# An antibody Fv against a Pseudoalteromonas DUF3019 protein

The target was a DUF3019 domain-containing protein from Pseudoalteromonas.

Target sequence: MCFRLALALIGTTVFPSASLAQQTTPPTHALLATPNTCVALRQGRTCYSDIELQWQVANDAAYCIREQTKQQPLHCWQGQRQGYIIVDFASPKAVRFELFPRASGETIADTEVRVQWVYTNGQKKRRWRLF

Starting Fv, numbered sequentially along each chain: VH: QVQLKQSGPGLVAPSQSLSITCTVSGFSLTDYHVSWVRQPPGKGLEWLGVIKASGRKHYNSALKSRLTISKDNSKSQVFLKMNSLQSEDTARYYCASEYKFTGVTIYWGQGTSVTVSA VL: DVLMTQSPLSLPVSLGDQASISCRSSQSLLRFVNVILLEWYLQKPGQSPKLLIYKVSNRYSGVPNRFSGSGSGTDFTLKISRVEAEDLGVYYCFQSSYSPYTFGGGTKLEIK

All structures and changes in binding described here came from computation, and none was measured.

## 1. Light F32I and I36L

The variant carrying light F32I and I36L ranked far lower than the starting design. Light Phe32 had rested against target Thr34, Pro35, Asp50 and Glu52, whereas light Ile36 only grazed target Tyr84. No reliable pose emerged. Loss of the broad aromatic contact seemed the likelier cause, although the mutations were not separated.

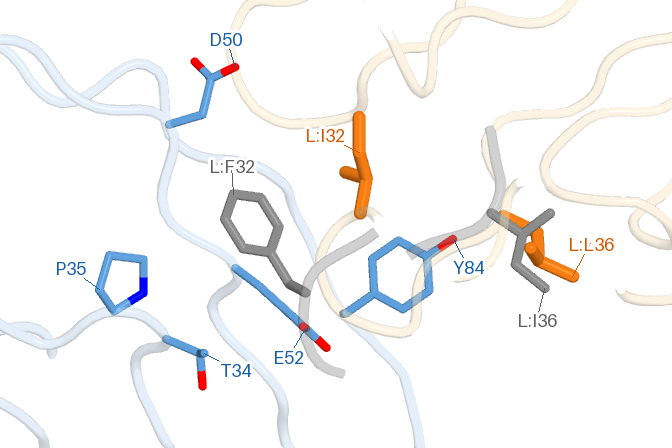
Light F32I and I36L laid onto the earlier pose, with old side chains gray, new ones orange, and target Thr34, Pro35, Asp50, Glu52 and Tyr84 blue. Here and below, any dashes link polar atoms that lie close in one sampled model; only those that persist from model to model count as bonds in the text.

## 2. Heavy Y99N and light V35I

Computed binding went down with heavy Y99N and light V35I. Heavy Tyr99 had hydrogen-bonded to the backbone of target Leu74, and the shorter asparagine made no lasting contact. Light Ile35 kept valine's partners, target Glu52, Tyr84 and Ile86. Nearby, light Leu37 gained packing against target Ile86, but heavy Phe101 lost target Val87 and light Phe32 lost target Thr34.

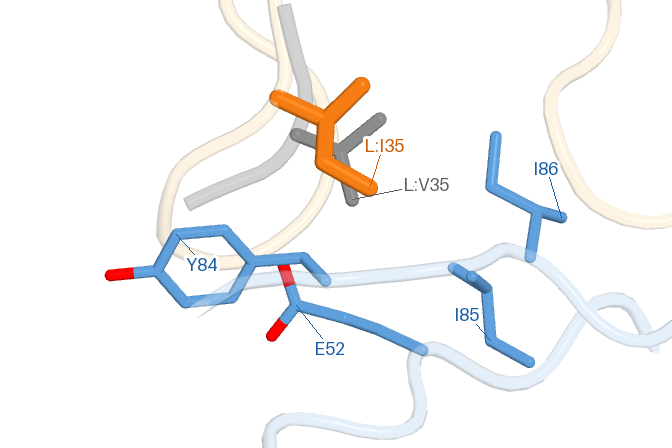
Light V35I beside target Glu52, Tyr84, Ile85 and Ile86.

## 3. Heavy S54G and light F32Y

Heavy S54G with light F32Y was predicted to diminish binding greatly, leaving the starting design as the incumbent. Glycine removed the hydroxyl that had bonded to target Asp88, while tyrosine added one to a ring lying against target Thr34, Pro35, Asp50 and Glu52. Either the lost bond or crowding could have mattered, but the variant could not be placed with confidence.

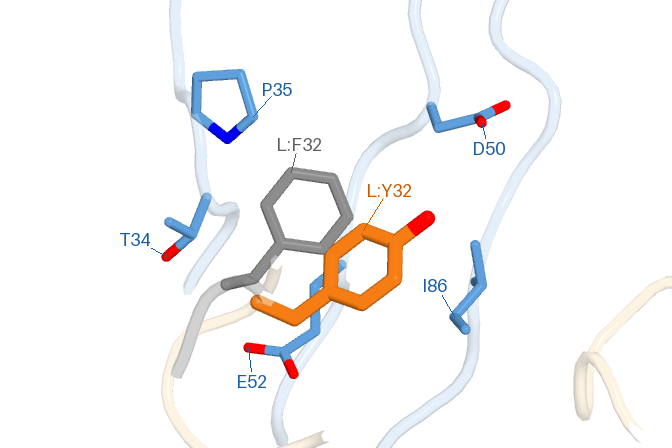
Light F32Y with target Thr34, Pro35, Asp50, Glu52 and Ile86.

## 4. Heavy K100Q and light N34I

Heavy K100Q with light N34I was predicted to boost binding, and this variant became the incumbent. Light Ile34 gave up asparagine's side-chain hydrogen bonds to target Glu52 and Gln54, kept the backbone bond to Glu52, and lay against Gln54 and Tyr84.

Its neighbors also engaged: light Phe32 reached target Ile86, while light Val33 packed against target Glu52 and light Val35 bonded to it through the backbone. Heavy residue 100 remained marginal, with glutamine brushing target Ile86 and Asp88. A better-seated CDR-L1 was a plausible explanation, though neither mutation was tested alone.

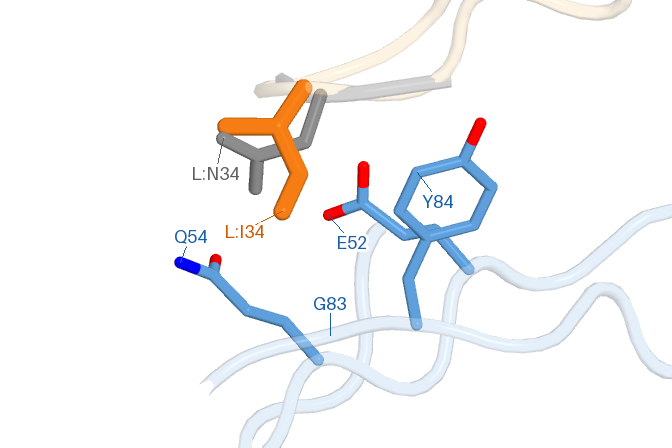
Light N34I among target Glu52, Gln54, Gly83 and Tyr84.

## 5. Heavy I106D and light R31K

The combination of heavy I106D and light R31K was far inferior to the incumbent by the score. Heavy residue 106 had no stable target contact in either form. Light Lys31 preserved the salt bridge to target Asp50 but lacked arginine's packing there, perhaps because it has no flat guanidinium group. Light Val33 also lost its packing against target Glu52, and light Ile36 its backbone bond to target Tyr84.

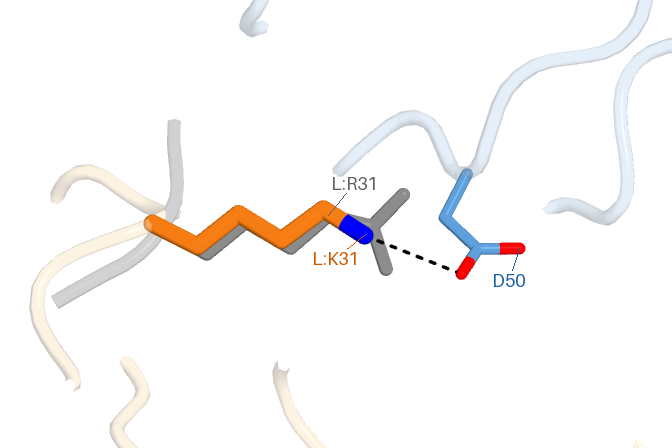
Light R31K at target Asp50, with the old binder laid onto the new pose.

## 6. Heavy K52S and light K55R

Introducing heavy K52S and light K55R was expected to hurt binding severely. Heavy Lys52 had formed a salt bridge with target Asp50 and leaned on Asp88, an acidic setting to which serine offered neither reach nor charge. Light Lys55 had packed against target Tyr84 and bonded to its backbone, where bulkier arginine might have fitted poorly. No trustworthy pose was available to distinguish these explanations.

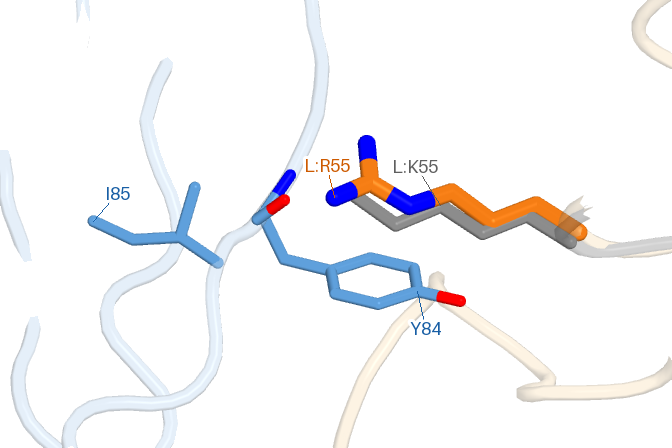
Light K55R superposed on the earlier pose near target Tyr84 and Ile85.

## 7. Light I34D and L37G

With light I34D and L37G, computed binding went down sharply. Light Ile34 had covered target Gln54 and Tyr84, and light Leu37 had skimmed target Tyr84 and Ile86. The new pose was uncertain, but aspartate would have brought negative charge close to target Glu52, and glycine may have loosened the loop.

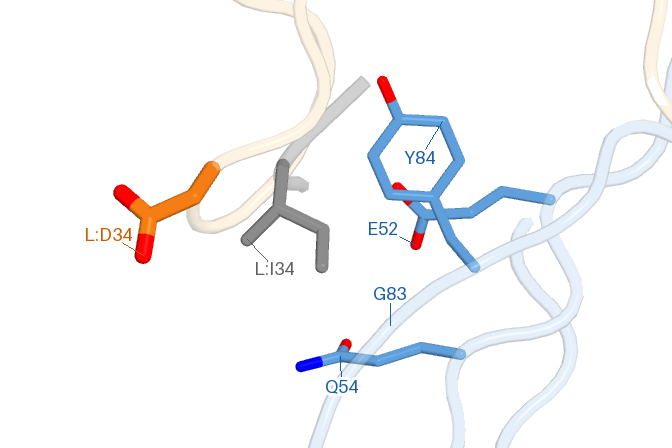
Light I34D laid onto the earlier pose with target Glu52, Gln54, Gly83 and Tyr84.

## 8. Heavy R56W and light I34T

Heavy R56W plus light I34T ranked lower than the incumbent. Tryptophan retained arginine's packing against target Tyr48 and Ser49 but forfeited salt bridges to Asp50 and Asp88. Threonine added a hydrogen bond to target Glu52 while losing the packing against Gln54 and Tyr84. Light Val33 and Val35 also lost their recently gained contacts with target Glu52. The added bond apparently could not offset these losses.

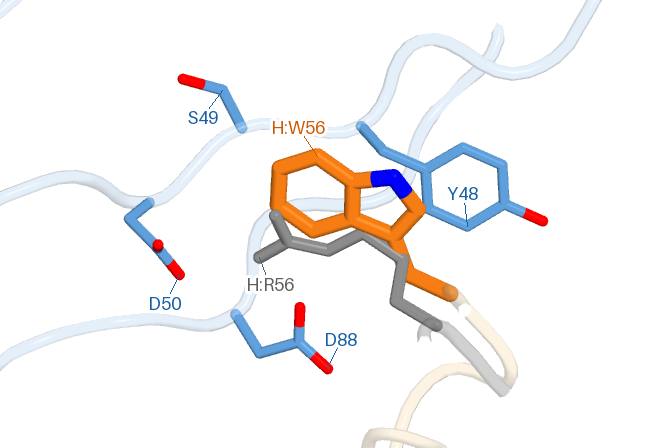
Heavy R56W facing target Tyr48, Ser49, Asp50 and Asp88.

## 9. Heavy E98S and I106D

Computed binding went up with heavy E98S and I106D, and both were carried forward. Neither position held a steady target contact before or after, so any effect was probably indirect, perhaps through the shape of CDR-H3. Elsewhere, the backbone of heavy Ala53 gained a hydrogen bond to target Asp88, and heavy Gln100 bonded to that residue's backbone. The tolerance of heavy I106D here cast suspicion on light R31K in variant 5.

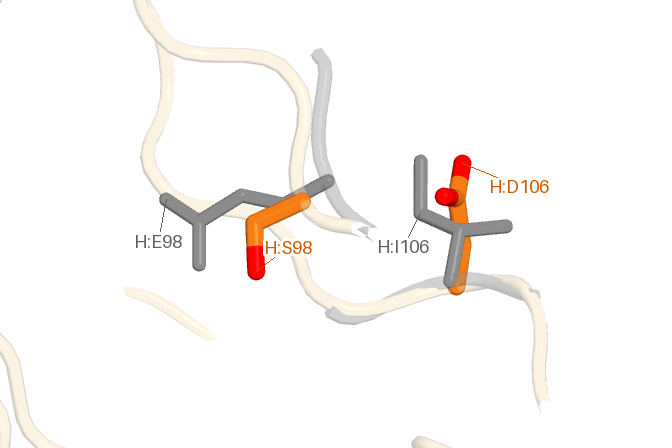
Heavy E98S and I106D, with no target residue near enough to be drawn.

## 10. Heavy K52T and R56Y

Together, heavy K52T and R56Y ranked far below the new incumbent. Both original side chains had formed salt bridges with target Asp50, and heavy Arg56 had also paired with target Asp88. The complex could not be modelled reliably, a result consistent with this acidic patch needing positive partners.

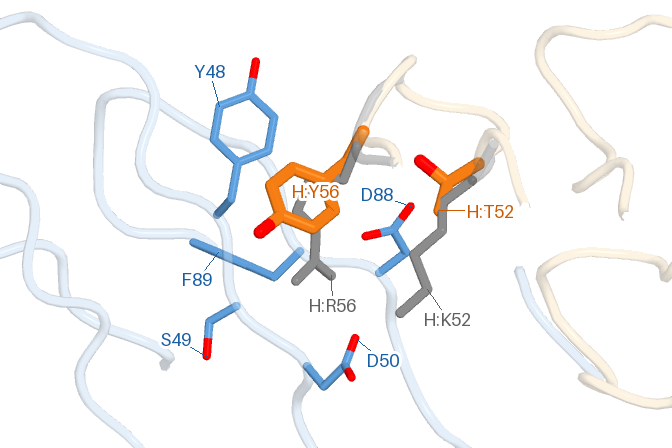
Heavy K52T and R56Y laid onto the earlier pose beside target Tyr48, Ser49, Asp50, Asp88 and Phe89.

## 11. Light L30H, L37E and S99T

A variant with light L30H, L37E and S99T was superior by the score and replaced the incumbent. Where leucine had only brushed target Tyr84 and Ile86, light Glu37 packed against Tyr84 and hydrogen-bonded to it, a role suited to a carboxylate. Light residues 30 and 99 made no persistent contact in either form. The pose shifted, and heavy Gln100 lost its bond to the target Asp88 backbone. The glutamate offered the most direct explanation, but its contribution was not isolated.

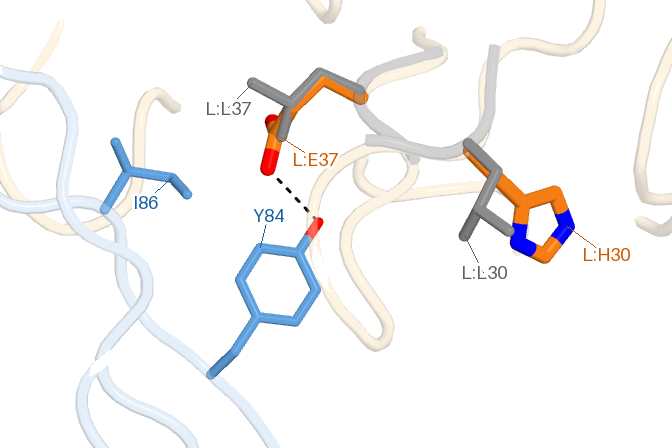
Light L37E and L30H, shown with target Tyr84 and Ile86.

## 12. Light R31K and E37L

Light R31K with the reversion E37L was predicted to diminish binding substantially. Lysine again kept the salt bridge to target Asp50 without the packing, and leucine traded the target Tyr84 contacts for packing against Ile86. As the pose moved, heavy Arg56 lost its contact with target Ser49 and its bridge to Asp50, and heavy Tyr99 lost its bond to target Leu74. Light-chain mutations thus appeared to disturb heavy-chain contacts too.

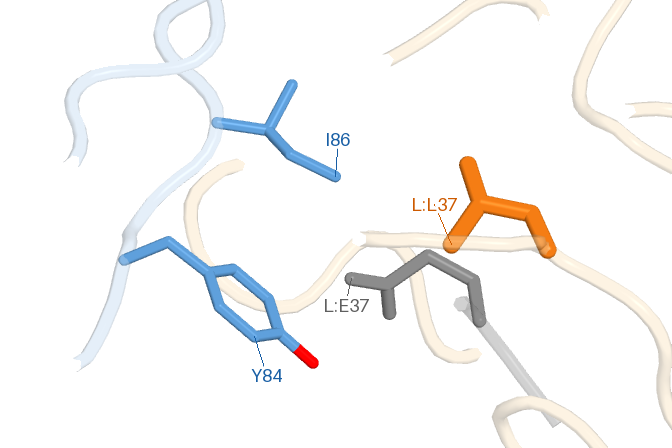
Light E37L near target Tyr84 and Ile86.

## 13. Heavy R56N and Q100H, light E37M

Combining heavy R56N and Q100H with light E37M sent computed binding far down. Asparagine lacked the charge with which heavy Arg56 had engaged target Asp50 and Asp88, and methionine was a poor substitute for the glutamate bonded to target Tyr84. Heavy Gln100 had made only glancing contacts. Without a dependable pose, the cause remained unresolved.

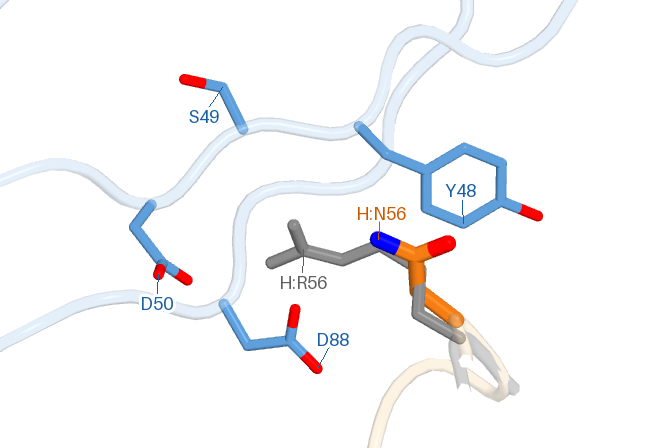
Heavy R56N with target Tyr48, Ser49, Asp50 and Asp88.

## 14. Heavy G103P and light R31K

The pairing of heavy G103P and light R31K was expected to hurt binding. Proline packed against target Ile86, where glycine had made no stable contact, while lysine once more retained only the salt bridge to target Asp50. The pose shifted, costing heavy His33 its packing against target Asp88, and heavy Ser54 its packing against target Tyr48 and backbone bond to Asp88. Every variant containing light R31K had ranked lower, implicating it without isolating it.

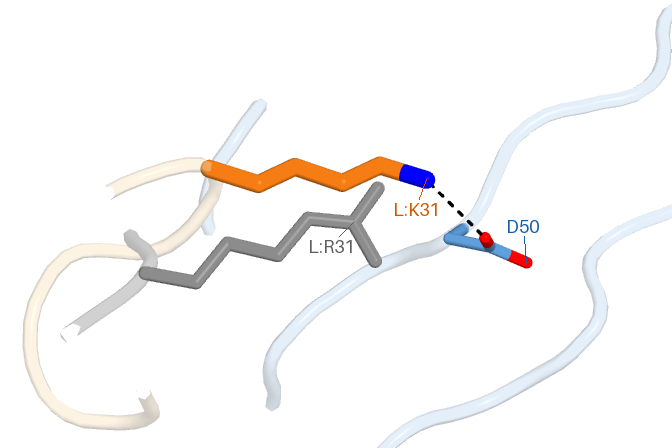
Light R31K beside target Asp50.

## 15. Heavy S54K, light I34V and E37R

Heavy S54K with light I34V and E37R proved far inferior by the score. Lysine replaced a small serine fitted against target Tyr48 and Asp88, valine shortened the side chain covering target Gln54, Gly83 and Tyr84, and arginine reversed the charge beside Tyr84. No convincing pose was found, so crowding and lost packing remained conjectures.

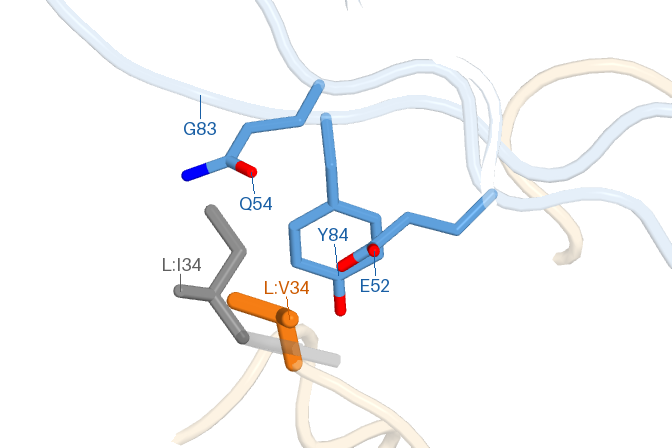
Light I34V laid onto the earlier pose among target Glu52, Gln54, Gly83 and Tyr84.

## The final design and the target's preferences

Variant 11 was the best overall and ranked far higher than the start, with a confidently predicted interface. It carried heavy E98S, K100Q and I106D, and light L30H, N34I, L37E and S99T.

Final sequences: VH: QVQLKQSGPGLVAPSQSLSITCTVSGFSLTDYHVSWVRQPPGKGLEWLGVIKASGRKHYNSALKSRLTISKDNSKSQVFLKMNSLQSEDTARYYCASSYQFTGVTDYWGQGTSVTVSA VL: DVLMTQSPLSLPVSLGDQASISCRSSQSLHRFVIVIELEWYLQKPGQSPKLLIYKVSNRYSGVPNRFSGSGSGTDFTLKISRVEAEDLGVYYCFQSSYTPYTFGGGTKLEIK

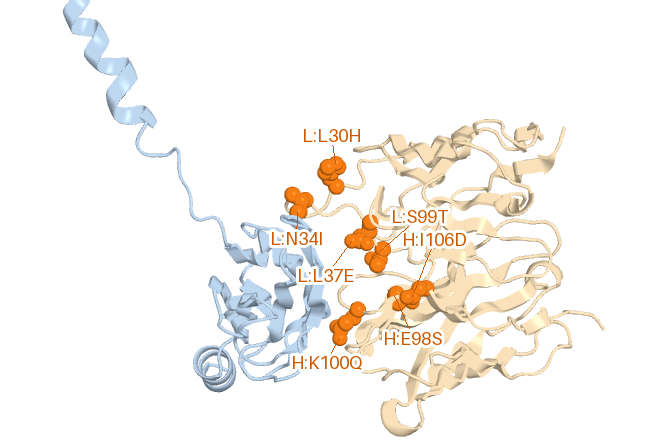
The final complex, with the target pale blue, the binder pale orange and side chains differing from the start as orange spheres.

The predictions favored long, basic side chains at target Asp50 and Asp88: heavy Lys52, heavy Arg56 and light Arg31, supported by the small hydroxyl-bearing heavy Ser54. Heavy Tyr99 reached the target Leu74 backbone. Heavy Phe101, never mutated, covered target Leu74, Ile85 and Val87 and paired backbone to backbone with Ile86.

In the light chain, the models preferred a nonpolar run of Phe32, Val33, Ile34 and Val35, which combined packing across the target's strands with backbone bonds to target Glu52. Light Glu37 and Lys55 supplied both hydrogen bonds and packing at target Tyr84.

The predictions disfavored neutral residues at heavy 52 and 56, lysine at light 31, isoleucine or tyrosine at light 32, shorter or polar residues at light 34, and replacement of heavy Ser54, heavy Tyr99 or light Glu37. Because mutations always came in groups, each of these preferences remained an inference.